# Designing a minibinder against an Mrr domain protein

The target was the restriction endonuclease type IV Mrr domain-containing protein of Emticicia aquatilis, possibly a single domain of it.

Target sequence: MKDSTIYEPNEISKYDTYNLQSWVNLINKKFSIKMDFIDACALTIYKDNNNLKFIHHNDFEKLVNKLFTFLGYEVEPTKATRDGGYDALIIKNGFIPVHQLLECKSFQKEKKVNISQFRSFIQVVEENRVHGGVMVTNTDFTKDVIEKVKTLYKKIKLINGIEVLRLIKNYCESFLLKYILPNSIEFN

Starting minibinder: GVEIDIDVVITDDPDDVTVFVDVEVQNLDDPDDVANISVKLTIEKDDGDMDNITGVITSFLIDRIAHAVLAELDADGDEAVQVFVRVERN

Modelled complex:
Amino acid sequence: MKDSTIYEPNEISKYDTYNLQSWVNLINKKFSIKMDFIDACALTIYKDNNNLKFIHHNDFEKLVNKLFTFLGYEVEPTKATRDGGYDALIIKNGFIPVHQLLECKSFQKEKKVNISQFRSFIQVVEENRVHGGVMVTNTDFTKDVIEKVKTLYKKIKLINGIEVLRLIKNYCESFLLKYILPNSIEFN
Amino acid sequence: GVEIDIDVVITDDPDDVTVFVDVEVQNLDDPDDVANISVKLTIEKDDGDMDNITGVITSFLIDRIAHAVLAELDADGDEAVQVFVRVERN
Repeated sequence: MKDSTIYEPNEISKYDTYNLQSWVNLINKKFSIKMDFIDACALTIYKDNNNLKFIHHNDFEKLVNKLFTFLGYEVEPTKATRDGGYDALIIKNGFIPVHQLLECKSFQKEKKVNISQFRSFIQVVEENRVHGGVMVTNTDFTKDVIEKVKTLYKKIKLINGIEVLRLIKNYCESFLLKYILPNSIEFN
Repeated sequence: GVEIDIDVVITDDPDDVTVFVDVEVQNLDDPDDVANISVKLTIEKDDGDMDNITGVITSFLIDRIAHAVLAELDADGDEAVQVFVRVERN
């Protein structure tokens, strides 16, 4: 089946007369770009933030792992069949390395991470030899969770959908649109 | 003036979606003054909704290519430029 979309002419802008060298630079240029699915997802959400609401859970986990890798974390995902209560070990290297557990919760509807889900994650963090944890959602956390996190001895970072969108924007603008789909394809 | 013709073909195979973009830049005052640019973008398939993703990425790619072509033309004034875009899915 073939679908065709034909756009009418538009007047984008006016340009001066071209010189011969400019045309030579365009002649017979060929480019090949490969993009994995998760990077395509990131760009899709960058273009229309509402797409974050509909991301499949496994894709959300992979996307978050890419975002943390881009931020300089070493990310060690858990096995899919493991009943460990977290999605990855993330390590911030430096003078004193920081080990944290990462847990992603995604919803395809207006649902927030509740206190029961948060307490389950806290228990896992306490049971592991780590400095703390990060819980990430495409939506938001309930007020109970936001208040409870302030009382904990171990540091737990909460990242909601607004912050995820900020991280995706940075990833797309600093990496994907700079190196994978560059704004200015080099023609020299 | 200048005419830019962008022809897009999207091929949906079992393992990949491939977007082919062929751009022809024509100097309307000189029929022999033509430039061609070919871009191939391959997206690995997953269990997600490939139709929405493909559509958004294709639109994004077209915008980036058109912008890059216009920047490369090194125009500094009022030359008229017309852009035509045609998309076909196989």

All structures and outcomes here were computed predictions, not measurements.

## Round 1

The binder received Ala35Thr + Ile53Phe + Phe60Thr. Its third-strand Ala35 had touched target Trp23, Leu26 and Ile27. On its helix, Ile53 had met target Phe37 and Ala40, and Phe60 target Leu43, Tyr46, Lys47 and Leu177.

Predicted binding went down sharply. No reliable complex emerged, so crowding by the larger residues at 35 and 53 was only a guess.

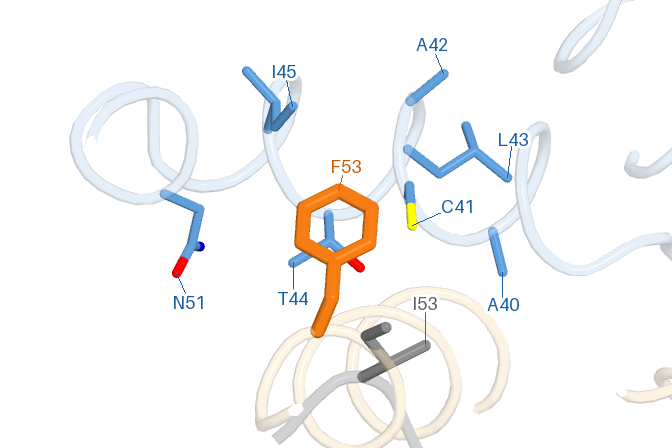
Ile53Phe overlaid on the earlier pose near target Ala40 and Thr44, with the old side chain gray, the new orange and target residues blue. In every panel, a dashed line is a polar contact in that particular model; the text counts only contacts that most of the models share.

## Round 2

Next came Asp46Thr + Leu70Tyr. The binder's loop residue Asp46 had lain against target Phe37, near Asp59 and salt-bridged to Lys62. Helical Leu70 had touched target Ile12 and Tyr15.

With these applied, modelled binding fell. Thr46 kept Phe37 but lost the salt bridge, Tyr70 only grazed target Tyr7, and binder Asn36 lost its backbone bond to target Lys29. The bulkier tyrosine may have fitted poorly.

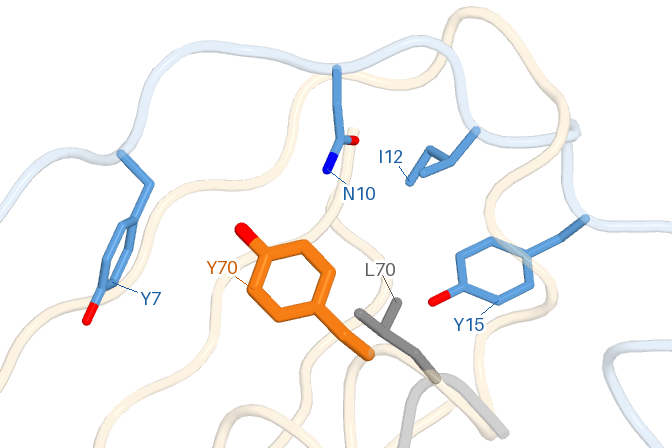
Leu70Tyr with target Tyr7, Ile12 and Tyr15.

## Round 3

This round combined Glu44Asp + Phe60Leu + Glu79Pro. Binder Glu44, on the third strand, had paired its backbone with target Met35. Phe60 had rested on the Leu43 patch, and loop residue Glu79 on target Tyr18.

The substitutions severely compromised predicted affinity, leaving no dependable pose. Aspartate and proline both tend to disfavor extended strands and could have altered the local backbone, but neither was isolated.

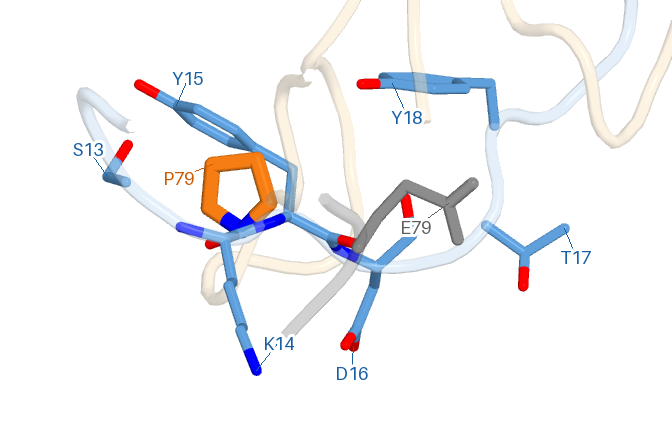
Glu79Pro overlaid on the earlier pose, with target Tyr15, Asp16 and Tyr18.

## Round 4

The substitutions were Glu44Val + Asp46Met + Arg64Trp. Binder Glu44 had bonded to target Met35, and Asp46 to Lys62. Helical Arg64 had hydrogen-bonded to the backbone of target Leu177 and Leu181 and touched Asn183.

Relative to the running best, this variant was predicted to bind far worse. Its placement was uncertain, but tryptophan probably could not reproduce arginine's flexible reach to backbone carbonyls.

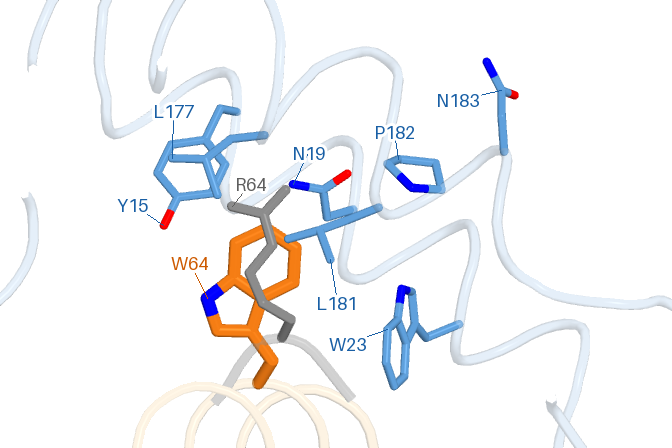
Arg64Trp with target Leu177, Leu181 and Asn183.

## Round 5

In Leu41Phe + Gly77Gln, the binder's third-strand Leu41 had packed against target Ile33, while loop residue Gly77 had just brushed target Tyr15 and Asp16.

Modelled engagement faded drastically, with no convincing pose. The ring may have crowded the paired strands, or the loop may have needed glycine's flexibility.

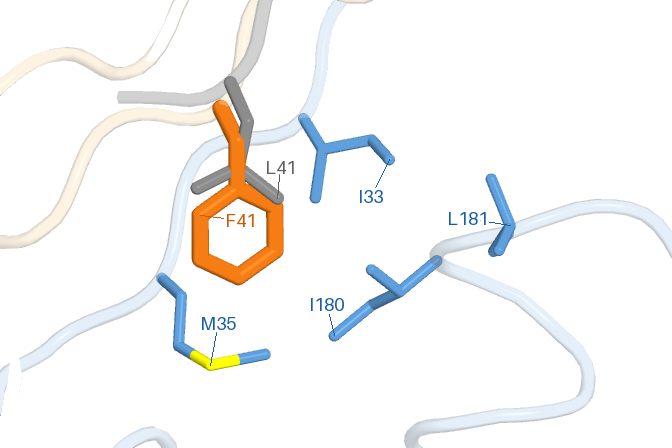
Leu41Phe with target Ile33, Met35 and Leu181.

## Round 6

Glu44Asp + Ile57Ala + Phe60Thr shortened three binder side chains. Glu44 had paired with target Met35, helical Ile57 had touched target Met35, Ala40 and Leu43, and Phe60 had shared Leu43.

Predicted binding dropped steeply, and the complex could not be modelled reliably. Trimming neighboring helix residues plausibly removed too much hydrophobic surface, though Asp44 could also have contributed.

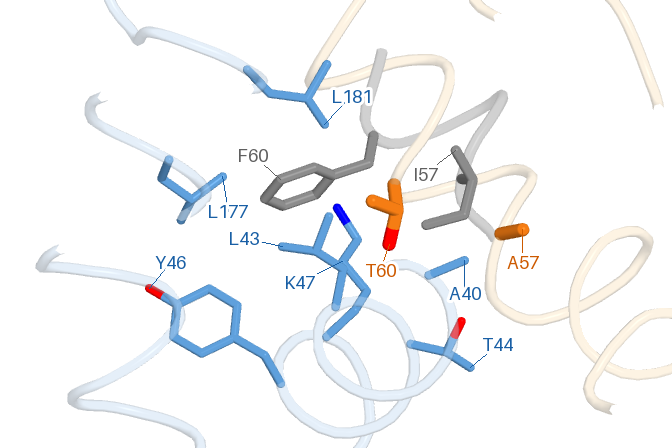
Phe60Thr and Ile57Ala overlaid on the earlier pose, with target Ala40, Leu43 and Lys47.

## Round 7

Next was Asp33Leu + Phe60Ser. The binder's third-strand Asp33 had touched target Trp23, and Phe60 target Leu43, Tyr46, Lys47 and Leu177.

With both applied, computed binding stayed about flat, and the starting design remained the running best. Leu33 retained Trp23, while Ser60 merely skimmed target Leu181. Binder Arg64 traded its Leu177 hydrogen bond for one to Asn183. The aromatic ring at 60 therefore seemed dispensable.

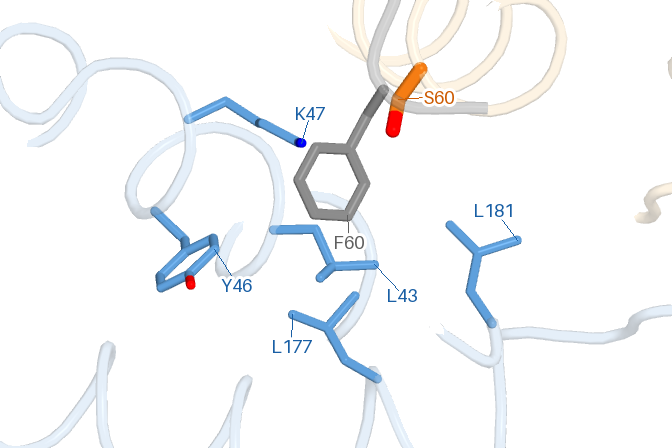
Phe60Ser with target Leu43, Tyr46, Lys47 and Leu181.

## Round 8

The binder took Thr42Glu + Glu79Leu. Its third-strand Thr42 had made backbone hydrogen bonds with target Ile33 and Met35, and Glu79 had touched target Tyr18.

The pair boosted predicted affinity and became the running best. The pose shifted: Glu42 kept the backbone bonds, Leu79 found no consistent partner, and some packing against target Trp23 and Tyr15 disappeared. Glutamate may have suited nearby target Lys34, but the contacts did not explain the gain.

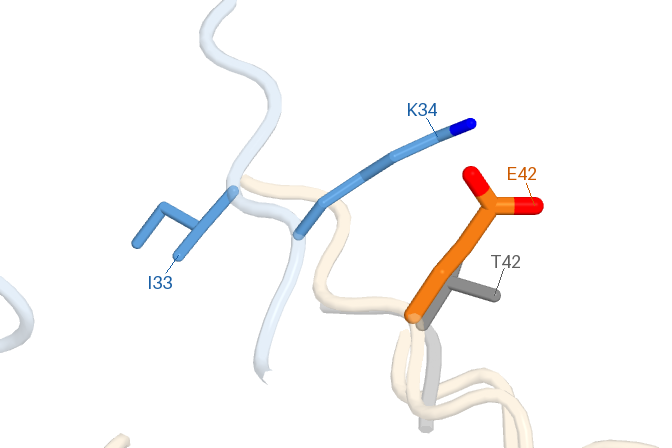
Thr42Glu with target Ile33 and Lys34.

## Round 9

Phe60Leu + Val87Ile followed. Binder Phe60 still lay against target Leu43, Tyr46, Lys47 and Leu177, whereas Val87, on the fourth strand, now lacked a consistent contact.

Relative to the running best, the variant was predicted to bind better, and both substitutions were kept. In a shifted pose, Leu60 met target Leu43 and Leu181, and Ile87 grazed target Lys2. Leucine perhaps nestled well between the target's leucines, although it had also been part of the loss in round 3.

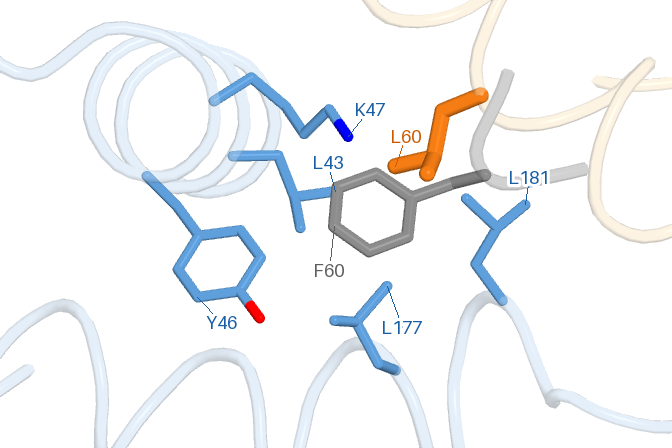
Phe60Leu with target Leu43, Lys47 and Leu181.

## Round 10

This round tried Arg64Ile + Leu70Phe + Asp78Phe. Binder Arg64 had bonded to the backbone of target Leu177 and Leu181, Leu70 had touched target Tyr7, and loop residue Asp78 had shared a backbone bond with target Ile12.

Predicted engagement faded badly, and no trustworthy pose remained. Isoleucine cannot make arginine's side-chain hydrogen bonds, a possible cause alongside the added aromatic bulk.

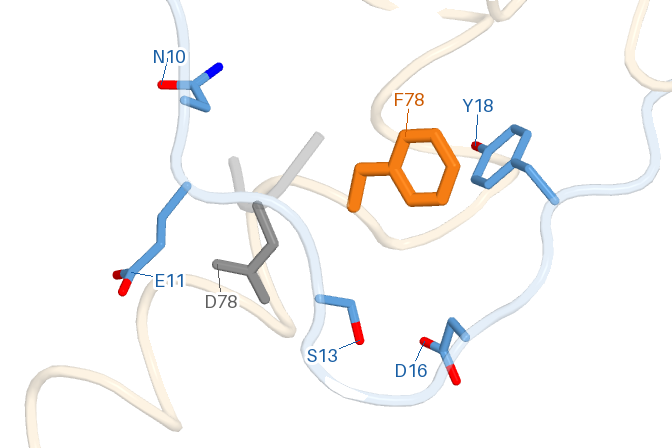
Asp78Phe overlaid on the earlier pose, with target Glu11, Ser13 and Asp16.

## Round 11

Before Asp33Trp + Leu60Met, binder Asp33 had touched target Leu20, and Leu60 target Leu43 and Leu181.

Modelled binding stayed roughly put, and neither substitution was kept. Trp33 only brushed target Leu26, while Met60 lay against Leu43 and Lys47. As in round 7, both positions appeared tolerant.

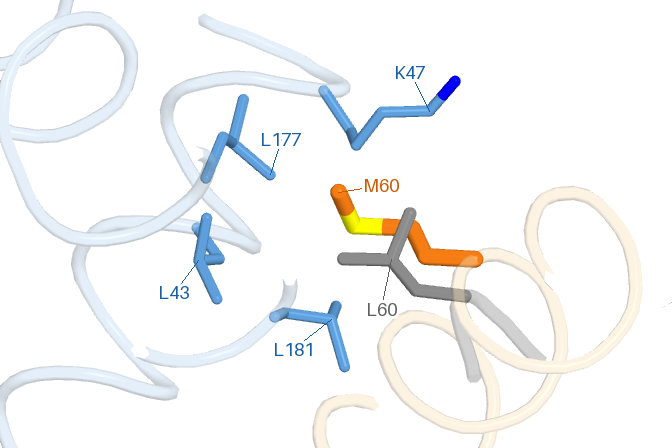
Leu60Met with target Leu43, Lys47 and Leu181.

## Round 12

Glu44Asp + Ile57Pro came next. Binder Glu44 had paired with target Met35 and lain against the like-charged Asp36. Ile57 had touched target Met35, Ala40 and Leu43.

With these applied, predicted binding went far down. The pose moved, Asp44 added a backbone bond to target Phe37, and Pro57 lost Leu43. Proline may have distorted the helix and, like alanine earlier, supplied too little packing.

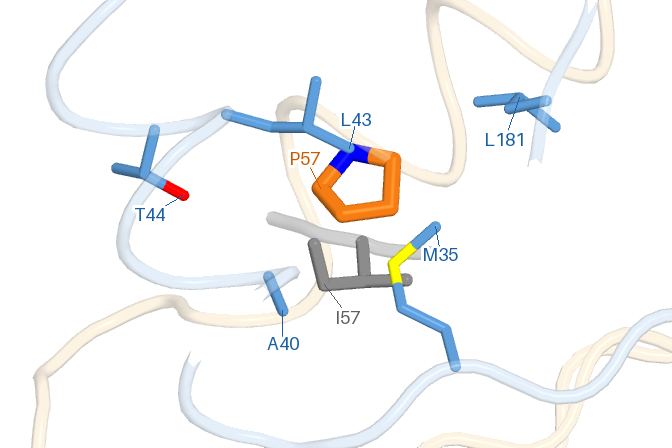
Ile57Pro with target Met35, Ala40 and Leu43.

## Round 13

The substitutions were Ser38Asp + Glu42Thr + Asp46Gly. Binder Ser38 had paired with target Lys29 and Phe31 and touched Lys30. Glu42 had paired with target Ile33 and Met35 and touched Lys34, while Asp46 had sat against target Phe37, near Asp59.

The combination boosted predicted affinity and became the running best. Asp38 kept serine's contacts, plausibly adding attraction to Lys30. The restored Thr42 kept its backbone bonds, suggesting that glutamate was unnecessary. Gly46 scarcely reached Phe37, but binder Asp47 gained a backbone hydrogen bond with target His56, perhaps through a freer loop. Asp47 now neighbored Asp59, so relief of repulsion was doubtful.

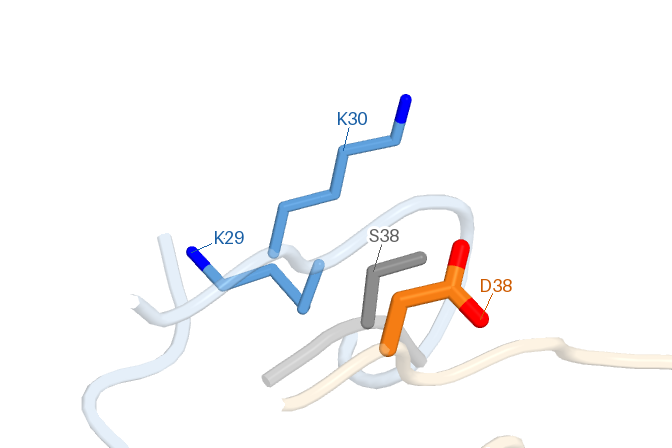
Ser38Asp with target Lys29 and Lys30.

## Round 14

Ile37Glu + Met50Arg + Arg64Met was then tried. The binder's third-strand Ile37 had touched target Lys29, Phe31 and Ile185, and helical Met50 target Phe37. Arg64 had bonded to the backbone of target Leu177.

Relative to the running best, it was predicted to bind much worse, with no credible pose. Placing charges against hydrophobic residues was probably costly, and methionine could not replace arginine's hydrogen bond.

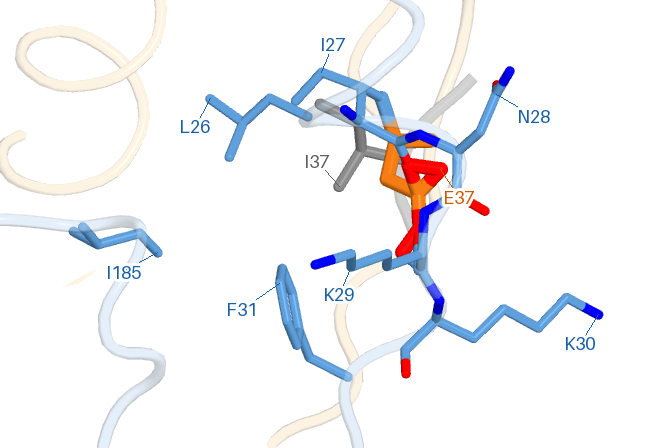
Ile37Glu with target Lys29, Phe31 and Ile185.

## Round 15

The binder received Asn27Asp + Lys40Glu + Glu44Asp. Its second-strand Asn27 had touched target Trp23, and third-strand Lys40 had paired with target Phe31 and Ile33. Besides pairing with target Met35, Glu44 had touched Asp36 and hydrogen-bonded to the Phe37 backbone.

Predicted engagement faded. Asp27 left Trp23, Glu40 kept its backbone bonds, and Asp44 retained only Met35, perhaps for want of reach. Binder Met50 gained packing, but Asp47 lost target His56.

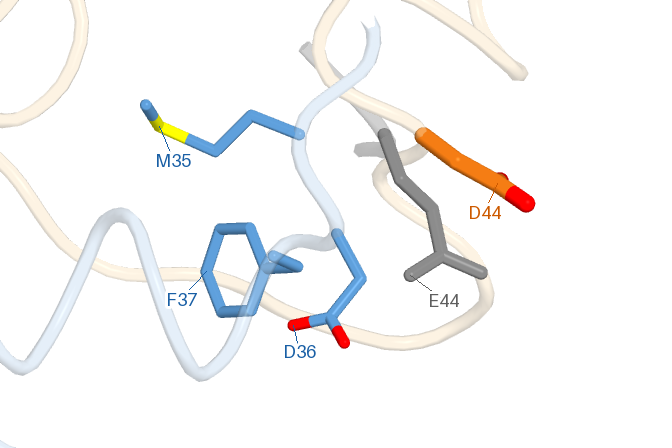
Glu44Asp with target Met35, Asp36 and Phe37.

## What the predictions favored

The best design came from round 13 and carried Ser38Asp + Asp46Gly + Phe60Leu + Glu79Leu + Val87Ile. It had a confidently modelled interface and was predicted to bind far better than the start.

Final sequence: GVEIDIDVVITDDPDDVTVFVDVEVQNLDDPDDVANIDVKLTIEKGDGDMDNITGVITSLLIDRIAHAVLAELDADGDLAVQVFVRIERN

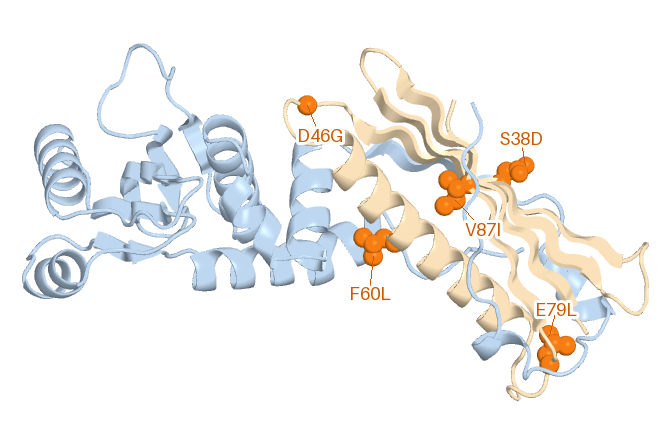
The final complex, with the target pale blue, the binder pale orange and side chains differing from the start as orange spheres.

No substitution was tested alone, so preferences at single positions remained inferences. The predictions favored a binder strand, residues 36 to 44, pairing its backbone with target Asn28 to Met35. It presented hydrophobic Ile37, Val39 and Leu41 to target Phe31 and Ile33, Asp38 to Lys30, and Glu44 to the Phe37 backbone. Binder Leu79 and Ala80 added backbone bonds to target Tyr15 and Asp16.

On the binder's helix, the models favored nonpolar Met50, Ile53 and Ile57 over target Phe37, Ala40 and Leu43, with Arg64 bonding near Leu177. Leucine at 60 and glycine at 46 belonged to winning combinations, while 33 and 60 tolerated varied side chains.

The predictions argued against replacing binder Glu44, Ile57 or Arg64, since every such variant lost. More tentatively, they disfavored aromatic bulk at 41, 53 or 70 and charges at 37 or 50.